The starting design was an antibody Fv set against the phage head closure protein of Staphylococcus pettenkoferi.

Target: MAYHFNNRIEILDIIESDGPEAGMSYEKVVAKPWADIKTLKGSEYIQSDLEVNEEPIRFIIRYRKGITTQQTVRYDGKRYNIKSVANDNGRNHTLTLFATTSE

Starting design: VH: EVQLVESGGGLVQPGGSLRLSCAASGFTYSSNISHWVRQAPGKGLEWVAYIHTIGGRTSYADSVKGRFTISADTSKNTAYLQMNSLRAEDTAVYYCARGRVERLDDDLLMFSFYGAYWGQGTLVTVSS VL: DIQMTQSPSSLSASVGDRVTITCRASQSISKYLAWYQQKPGKAPKLLIYSASSLQSGVPSRFSGSRSGTDFTLTISSLQPEDFATYYCQQYSSKTKTFGQGTKVEIK

In silico complex, binder last:
Amino acid sequence: MAYHFNNRIEILDIIESDGPEAGMSYEKVVAKPWADIKTLKGSEYIQSDLEVNEEPIRFIIRYRKGITTQQTVRYDGKRYNIKSVANDNGRNHTLTLFATTSE
Amino acid sequence: EVQLVESGGGLVQPGGSLRLSCAASGFTYSSNISHWVRQAPGKGLEWVAYIHTIGGRTSYADSVKGRFTISADTSKNTAYLQMNSLRAEDTAVYYCARGRVERLDDDLLMFSFYGAYWGQGTLVTVSS
Amino acid sequence: DIQMTQSPSSLSASVGDRVTITCRASQSISKYLAWYQQKPGKAPKLLIYSASSLQSGVPSRFSGSRSGTDFTLTISSLQPEDFATYYCQQYSSKTKTFGQGTKVEIK
């Protein structure tokens, strides 16, 4: 199985404070990995769990720490909400980011 | 030219429901912090709620918590306020407002929580 | 919640007067305070953000300052179009509390 990590994506965090100094929030690009991008086939997501207006997609990247479901992906002008992150059977080789957009 | 336009106000009986809309146009960024702020006749401003459209994080004033729900649809550039179990003291002009969104560099977008842009308001009257 | 105590509740002034309005926060809000102007039948208009930063298009006769939890809006020389009600708002905490307002009336 060969991945083609030839698509640049951006991983974005939202930074907010819950304290009395929380007058601002920031959306920050925290990583710009190369990804292989797969649209979902019917067998993976579409039949049971997706909202009507969500477009499913997979981003496969090299392993890195700090990727969470609280983050988003920006690719080709669209934002994608990360729904789950799968580690390659815990081997820390690749991550699969299962994501959707509501735009 | 940026614009916010509220709609959905009207007369409703106590215990009733209304849904307000705030349609935005002309903004560079669809991602935002949207607020609802109300003003009872002859009274001051009262903040009601906000939503941060990235992540969907919300906050409510105690006076409306459990009865009102703020939401947003960034694809329509519209924020909403669902108002349930309305009371006479909810009678007010309801304004929507947005904070400033400013790109600080290619990798950093800042969201401010103050009301930089305001709509014209929509009147909600809760009366028997 | 953070309480914002605004004073005075109203004042009378003449064109050309220096006007000072104050807000006190019940706890630290850092610099996260905004000032708004509102005329009858109109939406509020932002004047000052971050305690002292002047919003674009607002005349330079408006200024804001902070000392600890005390915040001041100053109009250096009142103009006819400045007769309005002014509000402060803290936006530091998750709830965004307004002061009760100050009505500036013609003397």
């Amino acid at each position: 199985m060969a991945y083609h990590f030839n698509n640049r994506i951006e991983i974005l965090d939202i930074i907010e404070s819950d304290g009395p100094e929380a007058g601002m929030s920031y959306e920050k690009v925290v990583a710009k990995p190369w990804a292989d991008i797969k649209t979902l086939k019917g067998s993976e997501y579409i039949q049971s769990d997706l909202e009507v207006n969500e477009e499913p997609i997979r981003f496969i990247i090299r392993y890195r720490k700090g990727i969470t479901t609280q983050q988003t992906v920006r690719y080709d002008g669209k934002r994608y909400n990360i729904k789950s992150v799968a580690n390659d059977n815990g081997r820390n080789h690749t991550l699969t980011l299962f994501a959707t957009t509501s735009e | 030219e940026v614009q916010l336009v509220e709609s959905g106000g009207g007369l409703v009986q106590p215990g009733g429901s209304l849904r307000l809309s705030c349609a935005a146009s002309g903004f560079t960024y669809s991602s935002n912090i949207s607020h609802w702020v109300r003003q009872a006749p002859g009274k001051g401003l009262e903040w009601v709620a906000y939503i941060h459209t990235i992540g969907g994080r919300t906050s409510y004033a105690d006076s409306v918590k459990g009865r009102f729900t703020i939401s947003a649809d960034t694809s329509k550039n519209t924020a909403y306020l669902q108002m349930n179990s309305l009371r006479a003291e909810d009678t007010a002009v309801y304004y929507c407002a947005r904070g400033r969104v400013e790109r600080l560099d290619d990798d950093l977008l800042m969201f401010s929580f103050y009301g930089a842009y305001w709509g014209q308001g929509t009147l909600v009257t809760v009366s028997s | 919640d953070i309480q914002m105590t605004q004073s005075p509740s109203s004042l009378s002034a003449s064109v050309g007067d220096r006007v000072t309005i104050t807000c006190r926060a019940s706890q630290s809000i850092s610099k996260y305070l905004a000032w708004y102007q509102q005329k009858p039948g109109k939406a509020p208009k932002l004047l000052i953000y971050s305690a002292s930063s002047l919003q674009s298009g607002v005349p330079s006769r408006f200024s804001g300052s902070r000392s600890g939890t005390d915040f001041t809006l100053t109009i250096s020389s009142l103009q006819p179009e400045d007769f309005a009600t002014y509000y402060c708002q803290q936006y530091s905490s998750k709830t965004k509390t307004f002061g009760q307002g100050t009505k500036v009336e013609i003397k």

Numbering runs sequentially along each chain. Heavy CDR3 paired backbone to backbone with the target's Ser25–Val29 strand, heavy CDR2 lay beside it, and the light chain met the target's Pro20–Gly23 loop. All structures and binding effects here were computed, not measured.

## Step 1: Heavy 105 and 113

Asparagine went in place of heavy Asp105, which lacked steady contacts, and lysine in place of heavy Phe113, which rested on target Gly23 and Met24. The binder was predicted to bind more avidly and became the template, the base for further mutations. Lysine added a salt bridge to target Glu16 and hydrogen bonds to the loop backbone, plausibly helping, though neither mutation was tested alone.

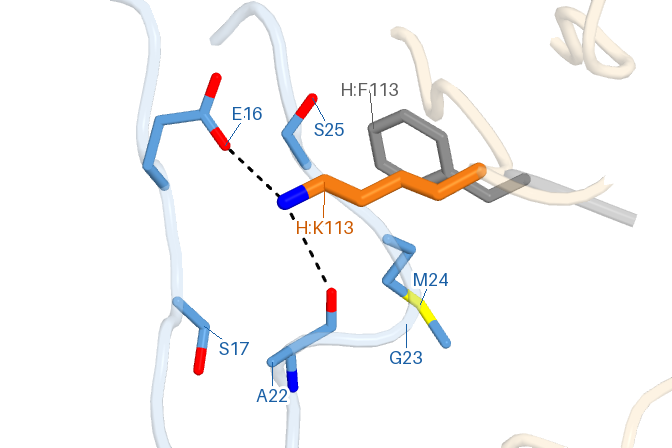
Heavy Phe113 (old, gray) to lysine (new, orange), with target Glu16 and Ala22–Ser25 (blue). These views use one predicted model apiece and draw its polar contacts as dashes; the text counts only contacts that most of the models share.

## Step 2: Heavy 104 and 109, light 30

Methionine replaced heavy Leu104, which lay against target Tyr26; phenylalanine replaced heavy Leu109, backbone-paired with target Glu27; and isoleucine replaced light Ser30, then without steady contacts. The template was by far the better predicted binder. The variant could not be placed reliably, leaving the cause unclear.

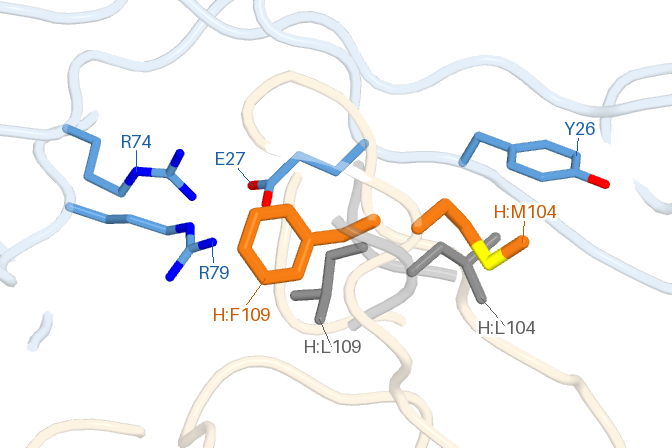
Heavy Leu109 to phenylalanine and Leu104 to methionine, with target Tyr26 and Glu27.

## Step 3: Heavy 110, light 30

Phenylalanine replaced heavy Met110, nestled against target Met24 and Tyr26, and glycine replaced light Ser30. This variant was expected to bind far less tightly. Its position was uncertain; perhaps a rigid ring fitted poorly where flexible methionine had lain.

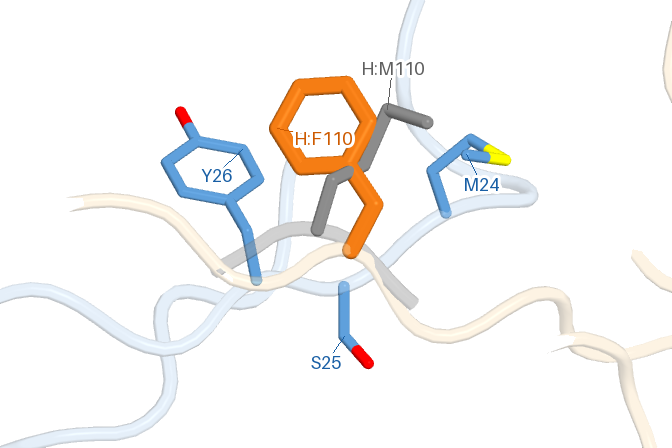
Heavy Met110 to phenylalanine, with target Met24–Tyr26.

## Step 4: Heavy 55 and 111

Alanine replaced heavy Gly55, which had no steady partner, and leucine replaced heavy Phe111, which covered target Ser25–Glu27. Predicted binding weakened. Alanine reached target Ile14, but heavy Ile54 lost Ile14 and Glu27, and leucine lost Tyr26. The packing gained may not have repaid the packing lost.

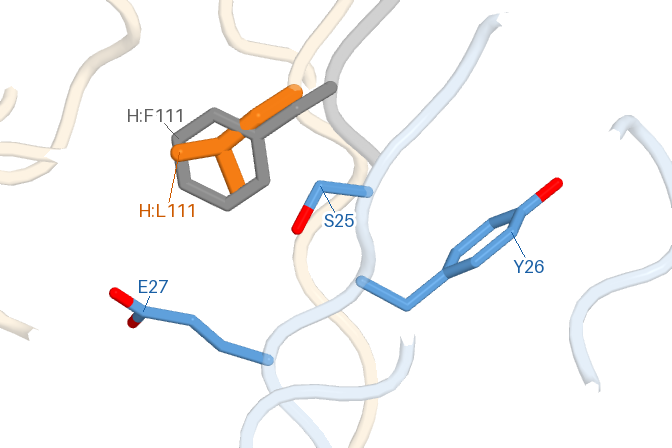
Heavy Phe111 to leucine, with target Ser25–Glu27.

## Step 5: Heavy 32 and 113, light 53

Phenylalanine returned in place of heavy Lys113, the partner of target Glu16. Histidine replaced heavy Asn32 and threonine light Ser53, both without steady contacts. Neither design was clearly the better predicted binder, so the template stayed. The salt bridge vanished while packing on target Gly23 and Met24 remained, cautioning against crediting lysine alone for step 1.

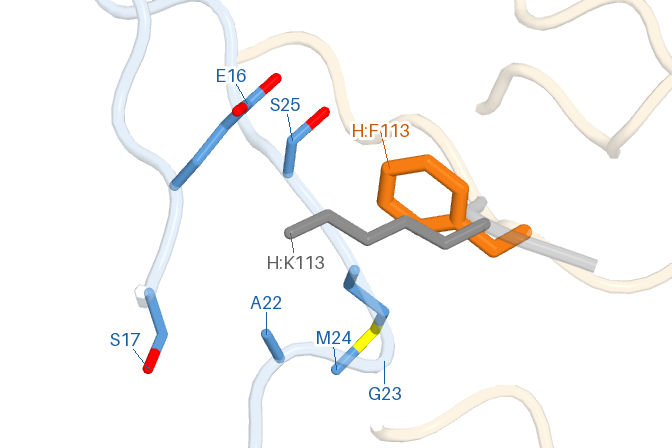
Heavy Lys113 to phenylalanine, with target Glu16 and Ala22–Ser25.

## Step 6: Heavy 103, 104 and 108

Glutamate replaced heavy Arg103, which sat near target Arg74 and Arg79. Aspartate replaced heavy Leu104 and glutamine heavy Leu108, both neighbours of target Tyr26. The variant was modelled as binding far less tightly, with no dependable placement. Losing hydrophobic cover over Tyr26 may have outweighed any relief of charge repulsion.

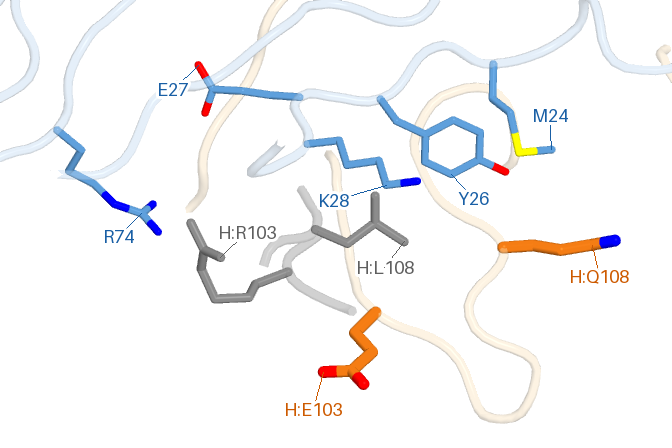
Heavy Leu108 to glutamine and Arg103 to glutamate, overlaid on the template's pose, with target Tyr26, Lys28 and Arg74.

## Step 7: Heavy 103, 107 and 108

Tyrosine replaced heavy Arg103; asparagine replaced heavy Asp107, salt-bridged to target Lys32; and methionine replaced heavy Leu108, which lay on target Tyr26 and Lys28. Predicted avidity fell sharply. Methionine kept that packing and tyrosine grazed target Arg74, but the Lys32 bridge disappeared, as did heavy Asp106's hydrogen bond to Arg74. These polar losses were a likely cause.

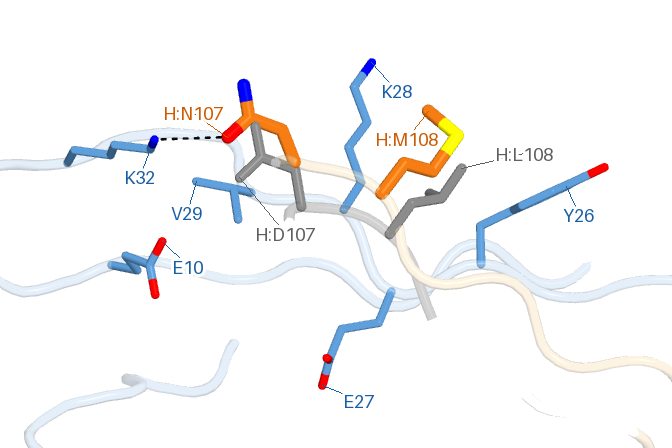
Heavy Asp107 to asparagine and Leu108 to methionine, with target Tyr26–Val29 and Lys32.

## Step 8: Heavy 31, 111 and 112

Asparagine replaced heavy Ser31, which brushed target Arg79; aspartate replaced heavy Phe111, backbone-paired with target Ser25; and proline replaced heavy Ser112, near target Met24. Predictions strongly favored the template and left the variant's position unresolved. Aspartate might have repelled target Glu27, and proline might have distorted the paired backbone.

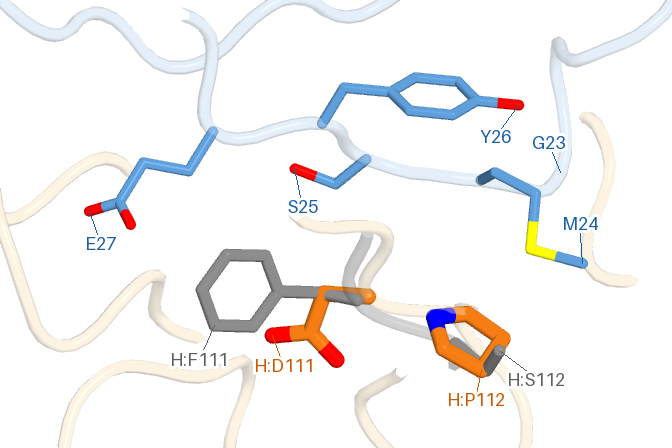
Heavy Phe111 to aspartate and Ser112 to proline, with target Gly23–Glu27.

## Step 9: Heavy 106 and 109, light 30

Arginine replaced both heavy Asp106, whose backbone bonded to target Arg74, and light Ser30. Isoleucine replaced heavy Leu109, opposite target Glu27. This variant was expected to bind less tightly. Isoleucine preserved the pairing and light Arg30 bridged to target Asp18, but heavy Arg106 approached target Lys32, suggesting repulsion.

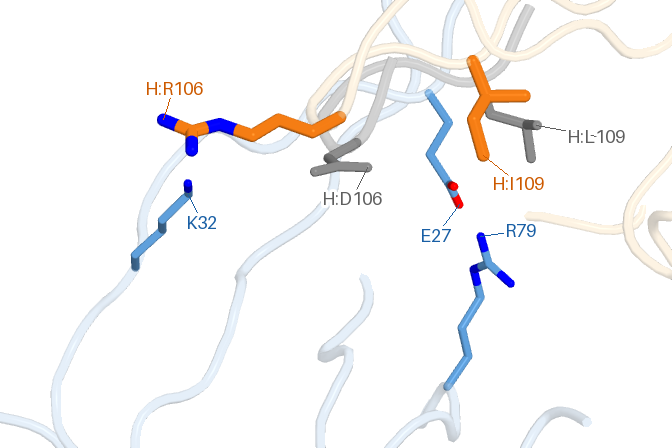
Heavy Leu109 to isoleucine and Asp106 to arginine, with target Glu27, Lys32 and Arg79.

## Step 10: Heavy 30, 54 and 111

Lysine replaced heavy Ser30, which skimmed target Glu103; valine replaced heavy Ile54, against target Ile14 and Glu27; and leucine replaced heavy Phe111, over target Ser25–Glu27. Predicted binding strengthened, and this became the template. Lysine and valine touched only lightly, while leucine held Ser25. Heavy Ser31 gained a hydrogen bond to target Glu27, and heavy Tyr50 one to Glu16, although heavy Arg57 lost its Glu16 bridge. Since Leu111 also featured in step 4's loss, the combination probably mattered.

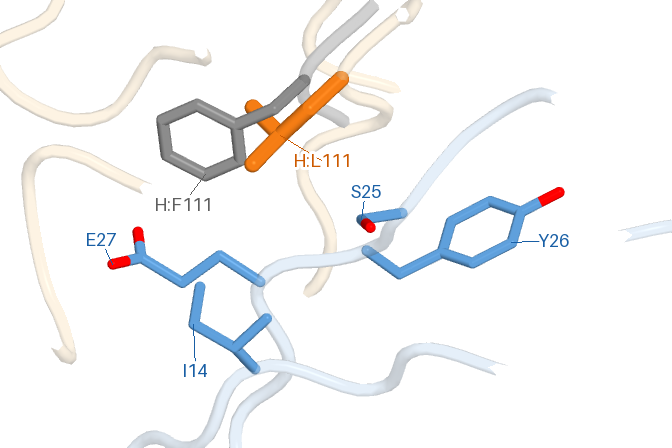
Heavy Phe111 to leucine, with target Ile14 and Ser25–Glu27.

## Step 11: Heavy 52 and 107

Asparagine replaced heavy His52, hydrogen-bonded to target Ser25, and arginine replaced heavy Asp107, now bridging target Lys32 and Arg74. The template was much the better predicted binder. No reliable placement emerged, but arginine would presumably have repelled both basic partners.

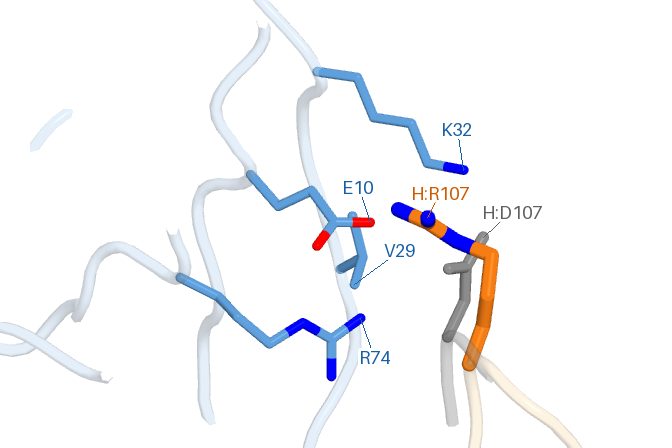
Heavy Asp107 to arginine, overlaid on the template's pose, with target Lys32 and Arg74.

## Step 12: Heavy 54, light 30

Isoleucine returned in place of heavy Val54, loosely touching target Ile14 and Glu27, and tyrosine replaced light Ser30, near target Pro20. Expected binding was about as tight as the template's. Both contacts remained marginal, suggesting valine was not essential to step 10.

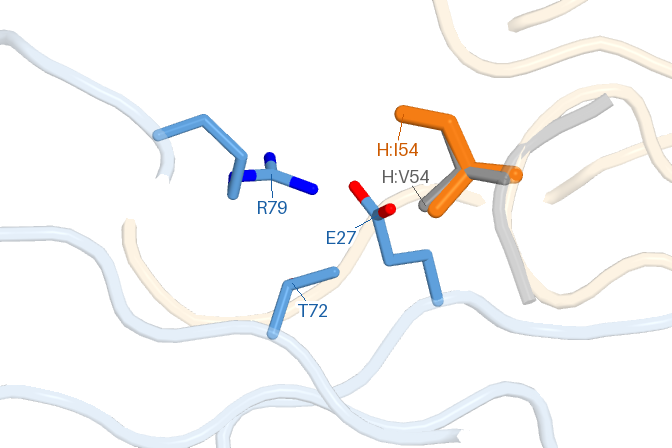
Heavy Val54 to isoleucine, with target Glu27, Thr72 and Arg79.

## Step 13: Heavy 55, 107 and 113

Glutamate replaced heavy Gly55, near target Ile14; asparagine replaced heavy Asp107, the partner of target Lys32 and Arg74; and threonine replaced heavy Lys113, bridged to target Glu16. The binder was predicted to bind far less avidly and could not be positioned with confidence. Removing salt bridges at both ends of the paired strand may have been responsible.

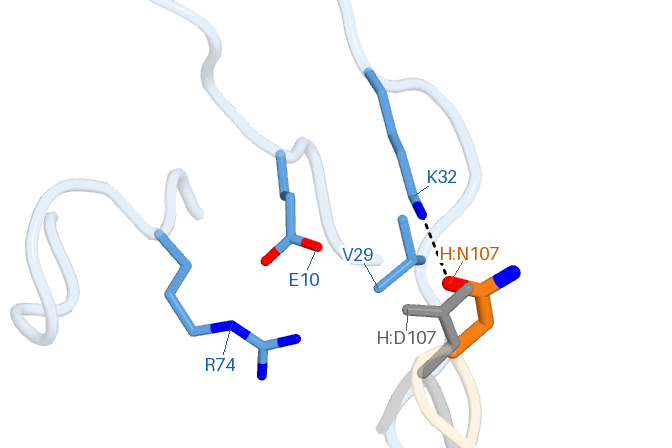
Heavy Asp107 to asparagine, with target Val29, Lys32 and Arg74.

## Step 14: Heavy 112, light 32

Asparagine replaced both heavy Ser112, which grazed target Gly23 and Met24, and light Tyr32, which covered target Glu21, Gly23 and Met24. Predictions favored neither design. Light Asn32 retained only Gly23, and light Ser92 lost its hydrogen bonds, implying that these loop contacts contributed little.

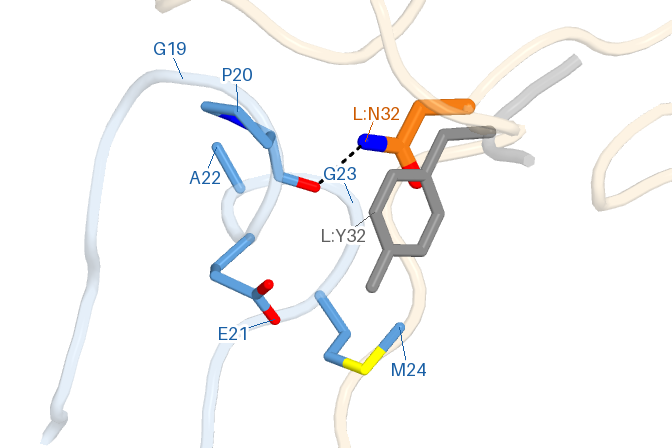
Light Tyr32 to asparagine, with target Gly19–Met24.

## Step 15: Heavy 50, light 92 and 93

Asparagine replaced heavy Tyr50, bonded to target Glu16; glycine replaced light Ser92, bonded to target Pro20 and Ala22; and threonine replaced light Ser93, near target Gly19. The variant was expected to bind about as tightly. Those bonds disappeared, as did light Lys94's bridge to Glu16; they were perhaps dispensable, or offset by heavy Thr74's new bond to target Asn81.

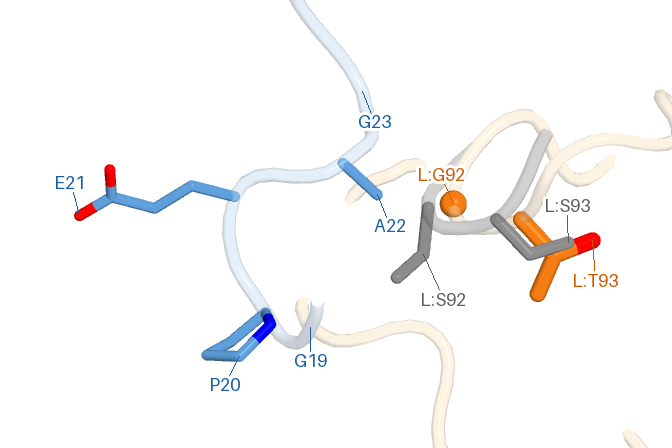
Light Ser92 to glycine and Ser93 to threonine, with target Gly19–Gly23.

## Step 16: Heavy 108 and 112, light 30

Isoleucine replaced heavy Leu108, against target Tyr26 and Lys28, while asparagine replaced heavy Ser112 and tyrosine light Ser30, both marginal contacts. Predicted binding was essentially unchanged. Isoleucine kept the same partners, probably because it offered a similar hydrophobic surface.

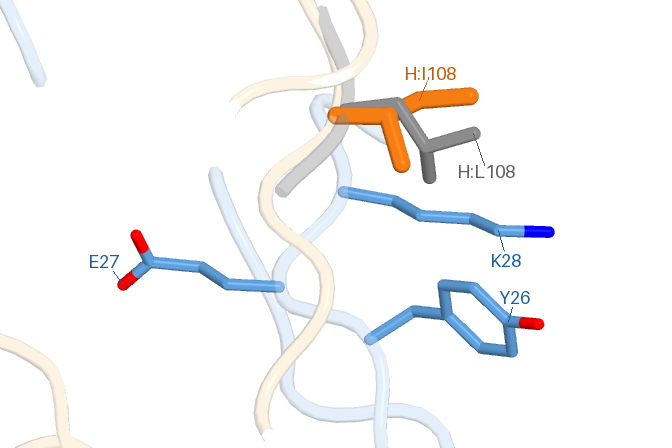
Heavy Leu108 to isoleucine, with target Tyr26–Lys28.

## The final design

The step 10 template was best overall, carrying heavy Lys30, Val54, Asn105, Leu111 and Lys113. It was predicted to bind far better than the start, with a moderately confident interface.

Final design: VH: EVQLVESGGGLVQPGGSLRLSCAASGFTYKSNISHWVRQAPGKGLEWVAYIHTVGGRTSYADSVKGRFTISADTSKNTAYLQMNSLRAEDTAVYYCARGRVERLNDDLLMLSKYGAYWGQGTLVTVSS VL: DIQMTQSPSSLSASVGDRVTITCRASQSISKYLAWYQQKPGKAPKLLIYSASSLQSGVPSRFSGSRSGTDFTLTISSLQPEDFATYYCQQYSSKTKTFGQGTKVEIK

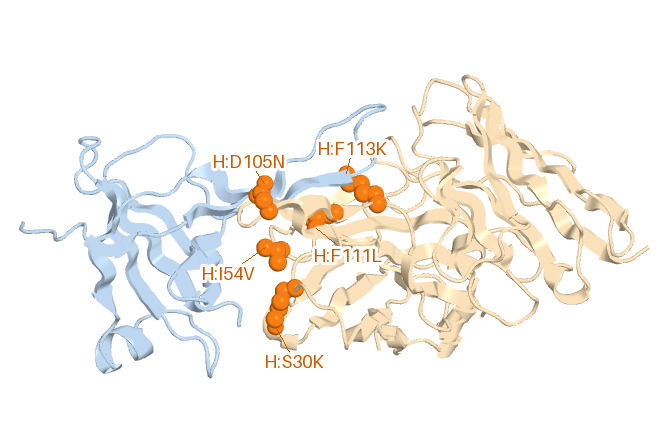
The final complex, target pale blue and binder pale orange, with changed side chains as orange spheres.

The predictions favored a heavy CDR3 whose backbone at 107, 109 and 111 paired with target Val29, Glu27 and Ser25. They favored aspartate at heavy 107 facing target Lys32 and Arg74, leucine or isoleucine at 108 and methionine at 110 around target Tyr26, and a hydrophobic residue at 111. Heavy 113 accepted lysine or phenylalanine, and the light chain's loop contacts appeared forgiving.

Although mutations were always tested in groups, the predictions argued against neutralizing heavy 107, putting positive charge at 106 or 107, making the hydrophobic positions polar, or introducing new aromatic rings or proline along the paired strand.